# A nanobody against an arginine-rich face of a universal stress protein

How does a binder hold a surface that is both charged and greasy? On this universal stress protein from Luteibacter, arginines surround a hydrophobic patch formed by helices. Arginine offers salt bridges and hydrogen bonds at its tip and packing along its stem, while the patch offers mainly nonpolar contact. All structures and binding effects here come from computation, and none has been measured.

Target: MFHHLLVATGSHPRSFRAVCAGLRLAWCTGIPVTILFVVDVSPSGGPASQGSSRDAIAAGERLFARARRIAASLRIGCTCRYGFGSDADSVIAEAMATQDCDLLVLPPPPITKPAAREAGCDV

Starting nanobody: EVKLVESGGGLVQPGGSLRLSCAASGSTSDIDEMGWYRQTPGKQRDLVADIFIDDFAMYGDSVKGRFTISRDNTKNTVYLQMNSLKPEDTAVYYCYGYTDDGKPYWGQGTQVTVSS

This is the structural model for those sequences.
Amino acid sequence: MFHHLLVATGSHPRSFRAVCAGLRLAWCTGIPVTILFVVDVSPSGGPASQGSSRDAIAAGERLFARARRIAASLRIGCTCRYGFGSDADSVIAEAMATQDCDLLVLPPPPITKPAAREAGCDV
Amino acid sequence: EVKLVESGGGLVQPGGSLRLSCAASGSTSDIDEMGWYRQTPGKQRDLVADIFIDDFAMYGDSVKGRFTISRDNTKNTVYLQMNSLKPEDTAVYYCYGYTDDGKPYWGQGTQVTVSS
């Protein structure tokens, strides 16, 4: 039995689709979710690297506020965290261990057709 | 930029129905979430209904079962069908949306008044 979901996302376009999938699954199952916003940091950093991190954090704050609004409306246990690193898979693995997450929620395929129903639990 | 325009508000008797519309214009960027909040004087905005690009819909507790949200992706328009209206549904209804980059957009609001 799973007891804690993880959603990994970042500053890329359509980053909220994974969040939505995770929130929906958390709502259907009653299992809490952690939303991990991955910030790609470069070891060779320069002035632009710090500016990129500030932009990523600003995007993450907007995404977290959006996710928390939905979670409050659906009464979902939701925790929002940043993960920093140059390898997203390593950042995700570390977060799953640190947050005691046992299921990673993947984003759904591109939404170009009306395949899903409004029932929420029949995804 | 995206501009949101609401329509369909008005005065209706208790038990009546209204249909709100909100059209998005401007950028052709995909809008991945649209919905409605409402606000009564002296209170915070409450979620009424929300719909995502995959047609997943969410409703506030006080309107669940009475209101239905839908969207027409070809017109970038969202609709709110409000049935069995009650005096406590009286509020300014604000349309909102999010584009793919997570930026929020808000309409100017439309008044709905439910009174006998």

Numbering runs sequentially along each chain and follows no antibody scheme. Mutations are always in the binder and are made on the current lead, the best design so far, which is initially the starting nanobody.

## The binding loops and the helical face

What happens when phenylalanine 56 goes to leucine and aspartate 100 to tyrosine? Predicted binding is essentially unchanged, so the lead stays. In CDR2, Leu56 rests against the target's Arg24 as phenylalanine did. In CDR3, Tyr100 gives up the salt bridge to the target's Arg14 and only grazes Pro13 and Arg66, while binder Lys64 gains contact with target Trp27. The lost bridge appears dispensable or compensated.

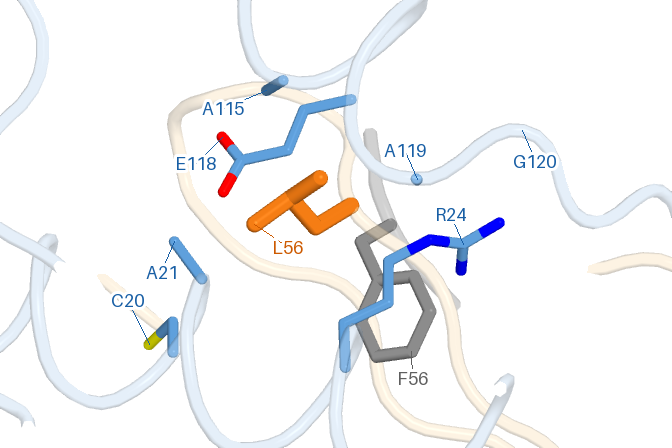
Phenylalanine 56 to leucine near the target's Cys20, Ala21 and Arg24, with the old side chain gray, the new one orange and target residues blue. Only one of the repeated predictions is pictured each time, with dashes for its possible hydrogen bonds; only those that persist from model to model count as bonds in the text.

How does aspartate 32 to glutamine fare in CDR1? It is strongly disfavored by the calculation. Asp32 forms a salt bridge with the target's Arg66, and the variant has no reliable bound pose. Glutamine can hydrogen-bond but is neutral, which suggests that negative charge matters here.

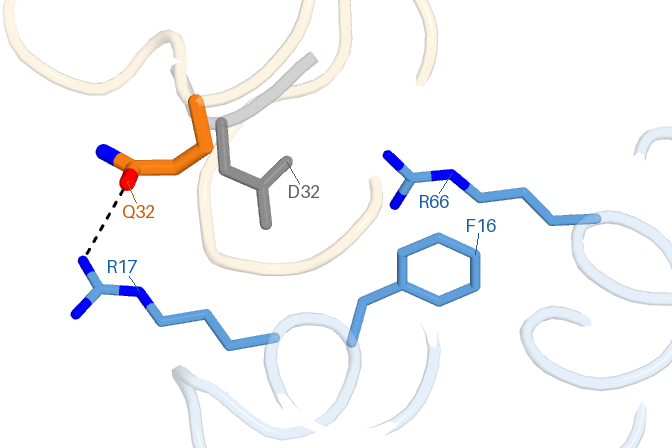
Aspartate 32 to glutamine beside the target's Phe16, Arg17 and Arg66.

What of phenylalanine 52 to isoleucine with aspartate 100 to phenylalanine? The calculation rates the pair about level with the lead, which is kept. In CDR2, Phe52 covers the target's Phe16, Cys20 and Ile70, whereas Ile52 retains only Cys20. Phe100 trades the Arg14 salt bridge for contact with target Pro13. The pose shifts, and binder Asp54 loses its bridge to Arg24. An aromatic ring at 52 seems not to be essential.

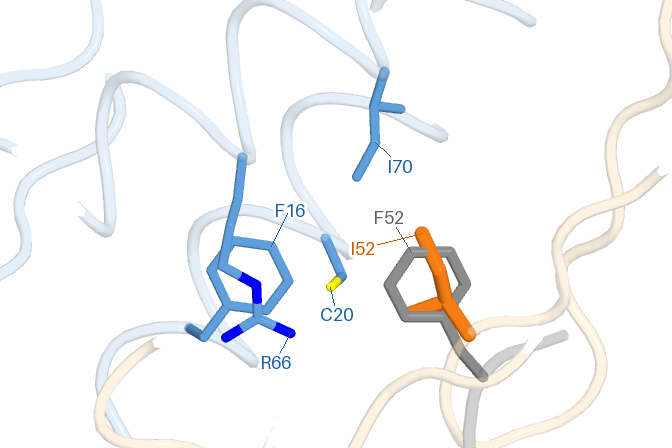
Phenylalanine 52 to isoleucine near the target's Phe16, Cys20 and Ile70.

What does phenylalanine 52 to serine do alone? It is predicted to impair binding severely. The ring that lies on the target's Phe16, Cys20 and Ile70 is gone, and no dependable pose emerges. Serine may be too short to maintain contact with this patch.

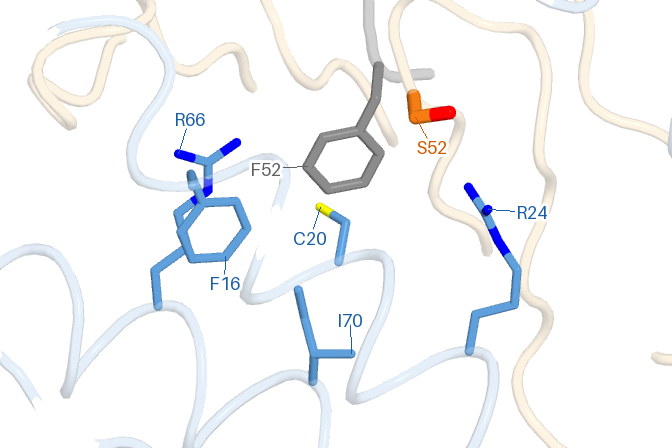
Phenylalanine 52 to serine facing the target's Phe16, Cys20 and Ile70.

How do methionine 58 to glutamine and tyrosine 98 to aspartate perform together? The variant is expected to be a much weaker binder and cannot be placed with confidence. In the lead, Met58 of CDR2 lies against the target's Ile70, Ser73 and Leu74, and Tyr98 of CDR3 against Arg66. Both mutations remove nonpolar surface, and either could be responsible.

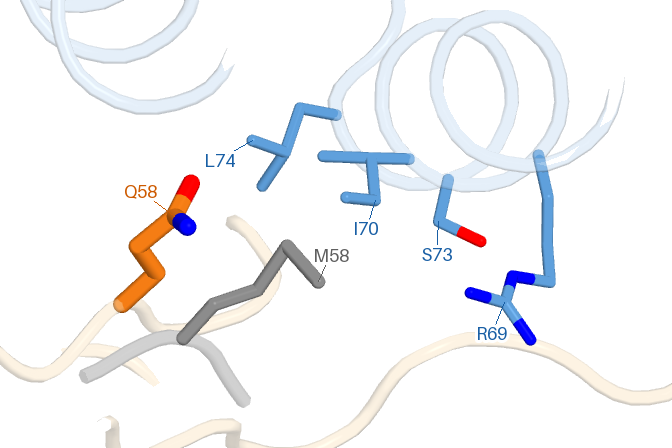
Methionine 58 to glutamine beside the target's Ile70, Ser73 and Leu74.

What follows from aspartate 30 to serine plus glycine 102 to phenylalanine? This is computed to be highly unfavorable, with no trustworthy pose. Asp30 in CDR1 has no stable target contact, and Gly102 in CDR3 only brushes the target's Arg66, so the contacts explain little. Lost charge, added bulk or reduced loop flexibility could contribute.

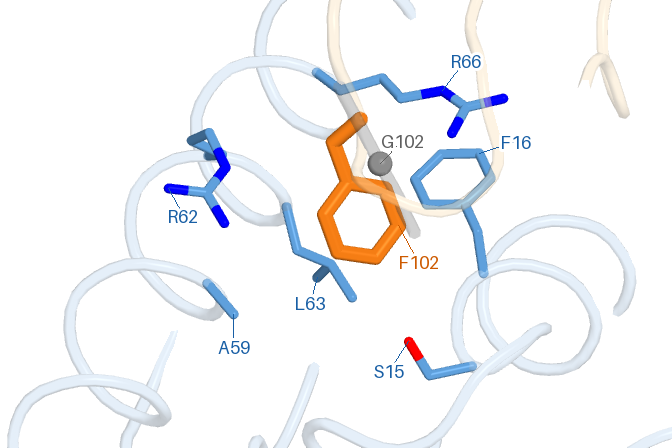
Glycine 102 to phenylalanine near the target's Phe16, Arg62 and Arg66.

What about phenylalanine 52 to histidine with methionine 58 to aspartate? Together they are predicted to diminish binding greatly, leaving the pose uncertain. The original side chains cover the target's hydrophobic patch, including Phe16, Ile70 and Leu74. Burying a carboxylate there would probably be costly, though histidine's share cannot be separated.

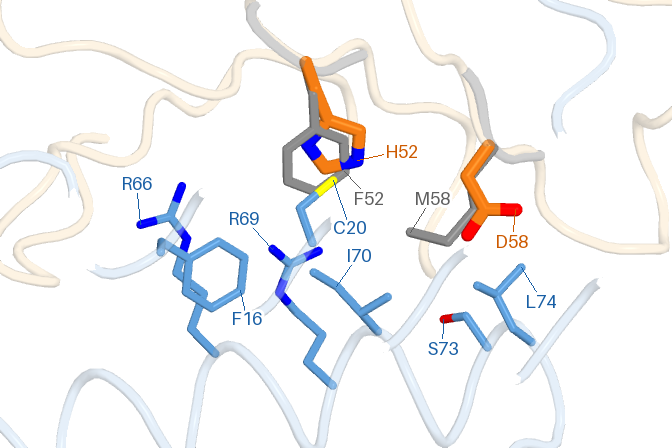
Phenylalanine 52 to histidine and methionine 58 to aspartate, overlaid on the earlier design's pose near the target's Phe16, Cys20, Ile70 and Leu74.

What results from phenylalanine 52 to leucine and tyrosine 59 to leucine? The pair is predicted to improve binding, and both mutations enter the lead. Leu52 keeps only the target's Cys20, and position 59 in CDR2 has no lasting contact before or after.

The binder shifts, however. Its Asp30 and Asp32 engage the target's Arg17, and framework Leu47 meets Arg69, while the Asp32 bridge to Arg66 and the Tyr37 hydrogen bond to Arg69 are lost. The gain may come from this repositioning, but neither mutation can be credited alone.

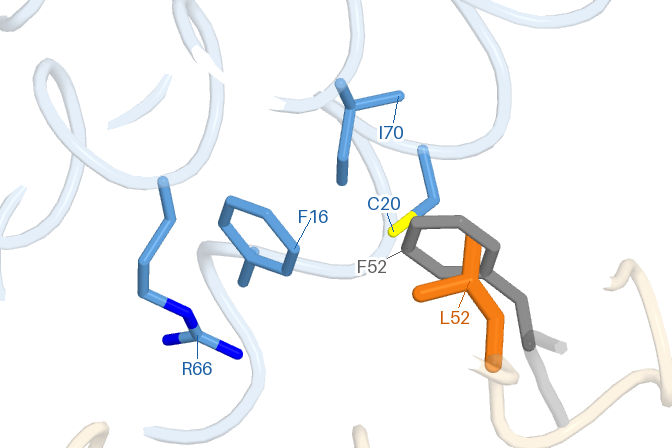
Phenylalanine 52 to leucine near the target's Phe16, Cys20 and Ile70.

## CDR1, position 50 and the arginines

What is the effect of glutamate 33 to isoleucine? The calculation disfavors it heavily and finds no convincing pose. Glu33 in CDR1 forms salt bridges with the target's Arg66 and Arg69. Isoleucine cannot replace them, so this acid is probably an anchor.

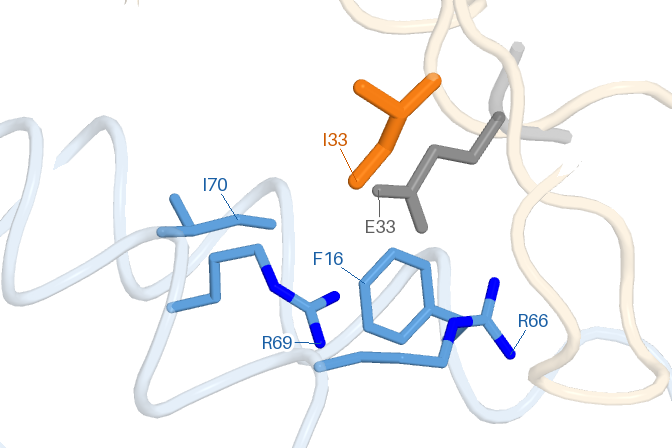
Glutamate 33 to isoleucine beside the target's Arg66 and Arg69.

How does aspartate 32 to glutamate fare with alanine 57 to tyrosine? Expected binding hardly moves, and neither is carried forward. Glu32 preserves the salt bridge to the target's Arg17 but loses the accompanying packing. Position 57 in CDR2 makes no consistent contact either way. Set beside the glutamine trial, this suggests that charge matters more than length at 32.

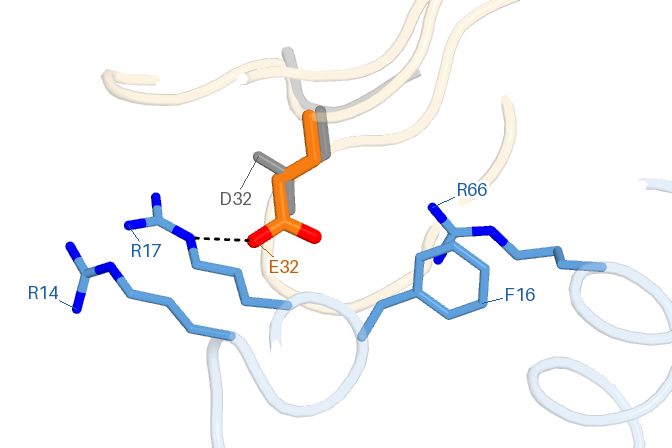
Aspartate 32 to glutamate near the target's Arg17 and Arg66.

What happens with aspartate 50 to glutamine? It is predicted to boost binding and joins the lead. Asp50 in CDR2 barely reaches the target's Arg69 and Ile70, whereas Gln50 hydrogen-bonds to Arg69 and Ser73. A longer, neutral side chain may reach these partners without the cost of burying a poorly paired charge.

As the pose adjusts, binder Asp32 leaves Arg17 for Arg66 and Phe16, and Leu52 reaches Ile70. Binder Asp100 loses a backbone hydrogen bond to Arg14.

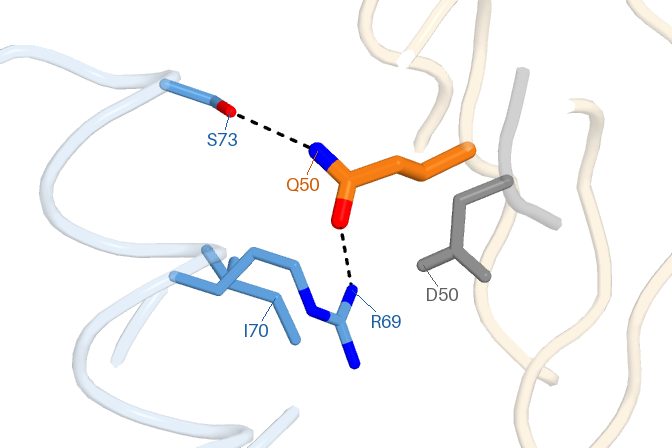
Aspartate 50 to glutamine beside the target's Arg69, Ile70 and Ser73.

## CDR2 along the hydrophobic patch

What does leucine 52 to asparagine do? It is favored by the calculation and becomes part of the lead. Asn52 keeps the target's Cys20 but releases Ile70, so its own contacts do not explain the gain.

The pose moves again: binder Tyr37 regains its hydrogen bond to Arg69, and Leu47 settles against Ser73 and Leu74. The binder gives up salt bridges from Asp30 to Arg17 and Glu33 to Arg69, along with Asp32's contact with Phe16. Asparagine, longer than serine but still compact, may allow a better overall seating.

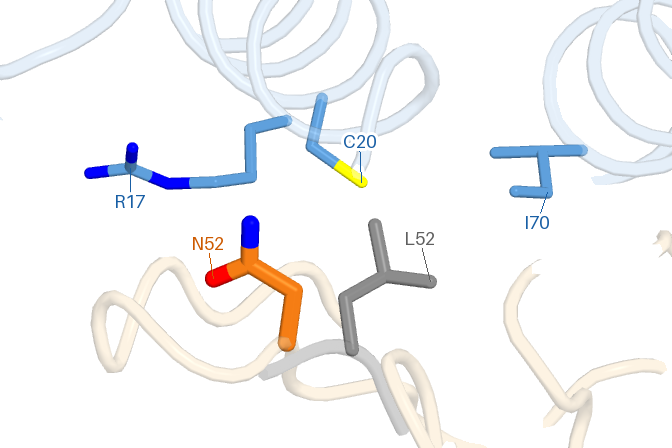
Leucine 52 to asparagine near the target's Arg17, Cys20 and Ile70.

What comes of asparagine 52 to phenylalanine with methionine 58 to glutamine? A far weaker binder is expected. In the current lead, Met58 spans the target's Leu23, Arg24, Trp27, Ile70 and Leu74. The variant adopts a different pose, with Gln58 touching only Trp27 and Phe52 lying on Ile70 and Leu74 instead of Cys20. Losing methionine's broad contact is a plausible cause, though the restored ring may also interfere.

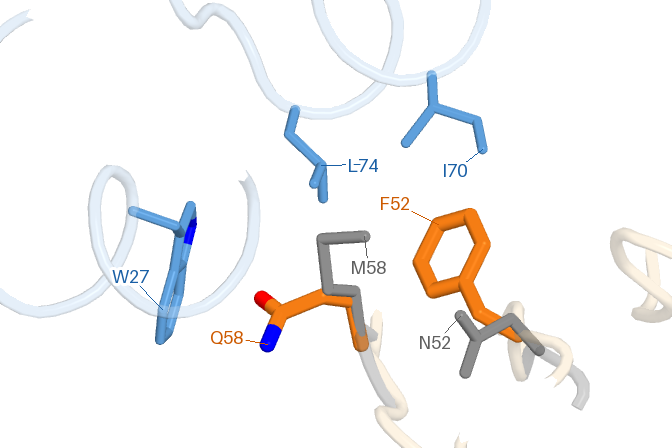
Methionine 58 to glutamine and asparagine 52 to phenylalanine, with the old binder overlaid on the new pose near the target's Trp27, Ile70 and Leu74.

How does isoleucine 53 to glycine turn out? It is computed to be very unfavorable. Ile53 in CDR2 rests against the target's Arg14 and Arg17, and glycine holds neither. In the shifted pose, binder Phe56 loses Ala21 and Pro108, and Tyr37 loses its hydrogen bond to Arg69, although Asp100 gains a bridge to Arg14. Isoleucine probably both covers the arginine stems and steadies the loop.

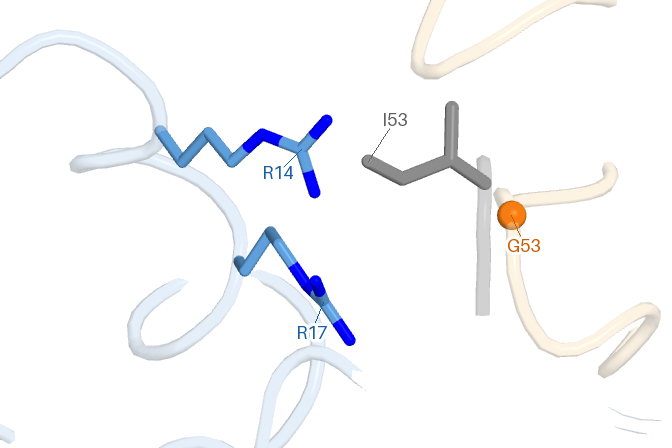
Isoleucine 53 to glycine beside the target's Arg14 and Arg17.

What about asparagine 52 to valine and leucine 59 to glutamate? They are predicted to impair binding sharply. Val52 adds the target's Phe16 to its Cys20 contact. Leu59, however, now lies against target Trp27 and makes a backbone hydrogen bond to it, and Glu59 keeps neither interaction.

The binder slides, with Asp32 and Glu33 reaching Phe16 and Glu33 bridging to Arg69, while Leu47 leaves Ser73 and Leu74 and Asp54 leaves Arg17. Releasing Trp27 may outweigh the gains, but the mutations are not separated.

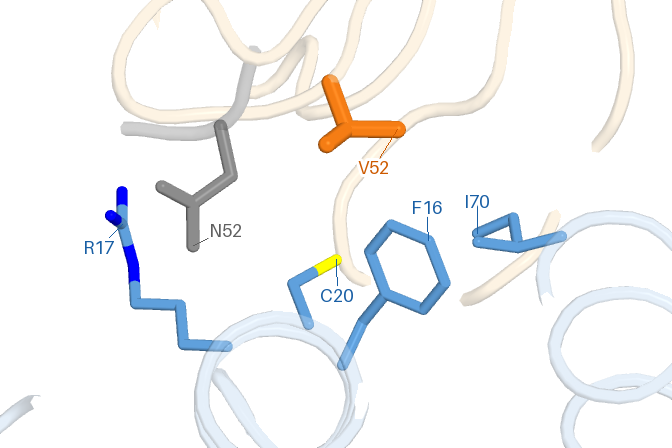
Asparagine 52 to valine near the target's Phe16, Cys20 and Ile70.

What is the result of phenylalanine 56 to tyrosine? Predicted binding is greatly diminished, and no reliable pose remains. Phe56 now nestles among the target's Cys20, Ala21, Arg24, Pro108 and Arg117. The added hydroxyl may lack room or a hydrogen-bond partner there. Leucine, which has no such group, was tolerated in an earlier pose and alongside another mutation.

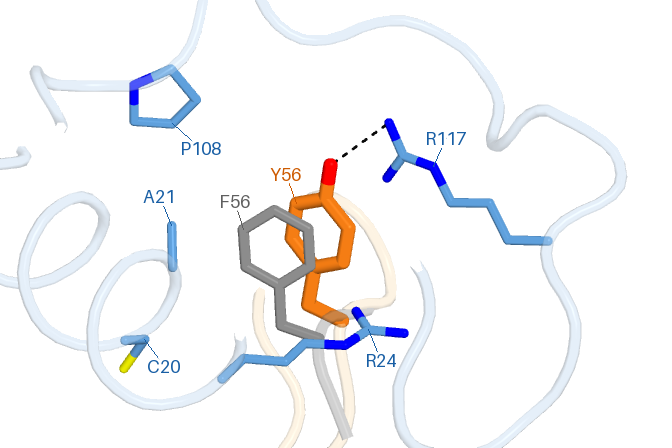
Phenylalanine 56 to tyrosine among the target's Cys20, Ala21, Arg24, Pro108 and Arg117.

How do alanine 57 to asparagine and methionine 58 to phenylalanine compare with the lead? They are disfavored by the calculation. Ala57 makes a backbone hydrogen bond to the target's Arg24, whereas Asn57 only skims Arg24 and Trp27. Phe58 retains most of methionine's partners but loses Ile70, and binder Leu59 detaches from Trp27. Either mutation might push this stretch of backbone away from the helix.

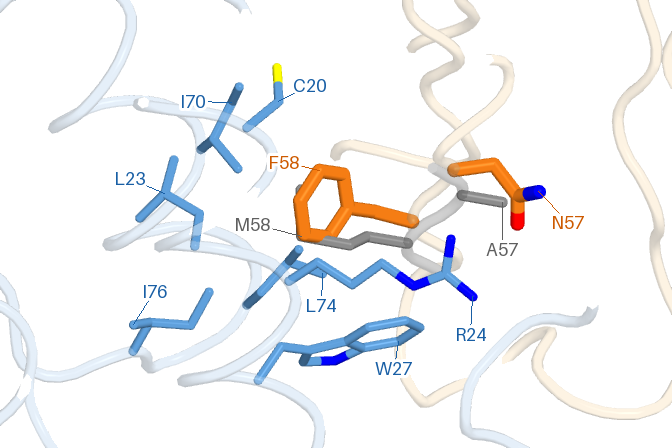
Methionine 58 to phenylalanine and alanine 57 to asparagine near the target's Leu23, Arg24, Trp27, Ile70 and Leu74.

What happens when phenylalanine 56 and tyrosine 98 both go to serine? Much weaker binding is expected. Ser56 keeps only the target's Arg24. Tyr98 lies along target Arg66 and Arg69 and hydrogen-bonds to Arg69, while Ser98 offers just a hydrogen bond to Arg66.

Binder Asp32 switches from Arg66 to Arg17 and Glu33 gains Phe16, but Leu47 loses Ser73 and Asp54 loses Arg17. The small side chains probably cannot replace the rings' packing, though their separate costs are unknown.

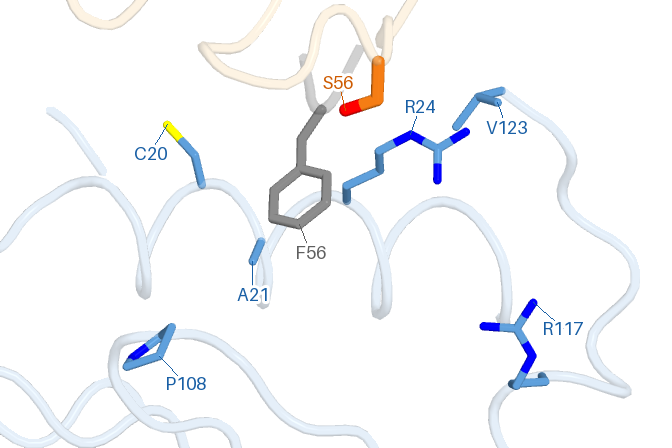
Phenylalanine 56 to serine near the target's Cys20, Ala21, Arg24, Pro108 and Arg117.

## The resulting design

The best design carries aspartate 50 to glutamine, phenylalanine 52 to asparagine (by way of leucine) and tyrosine 59 to leucine. It is predicted to bind far better than the starting nanobody, with a confidently modelled interface.

Final nanobody: EVKLVESGGGLVQPGGSLRLSCAASGSTSDIDEMGWYRQTPGKQRDLVAQINIDDFAMLGDSVKGRFTISRDNTKNTVYLQMNSLKPEDTAVYYCYGYTDDGKPYWGQGTQVTVSS

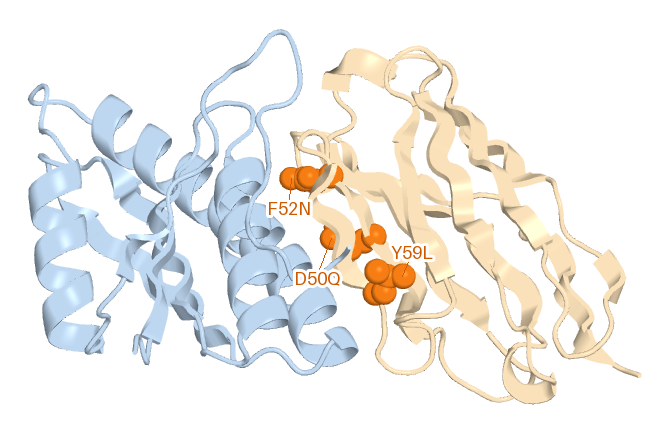
The final complex, with the target pale blue, the binder pale orange and side chains that differ from the start as orange spheres.

## What this target wants from a binder

The predictions favor acids at binder positions 32 and 33, both paired with the target's Arg66 in the final model. Binder Asp54 and Asp61 add bridges to Arg17 and Arg75, while Tyr37 and Tyr98 provide packing and hydrogen bonds at Arg69. Acids are not preferred everywhere: position 100 tolerates aromatic replacements in early paired trials, and glutamine is favored over aspartate at 50, although its hydrogen bonds are not among the final model's main contacts.

CDR2 carries most of the nonpolar contact. The predictions favor Ile53 against the target's Arg14 and Arg17, Phe56 between Cys20, Arg24 and Pro108, and flexible Met58 across the patch from Leu23 to Leu74. Binder Ala57 and Leu59 hold the backbone against Arg24 and Trp27, and framework Leu47 covers Ser73 and Leu74. At 52, compact asparagine is preferred to leucine, apparently for the pose it permits.

The clearest things to avoid, by these calculations, are neutralizing binder position 32 or 33, shrinking 52 to serine or 53 to glycine, and adding a hydroxyl to Phe56. Polar replacements at 58 and 59 and small ones at 56 and 98 also fare badly, though only in paired mutations.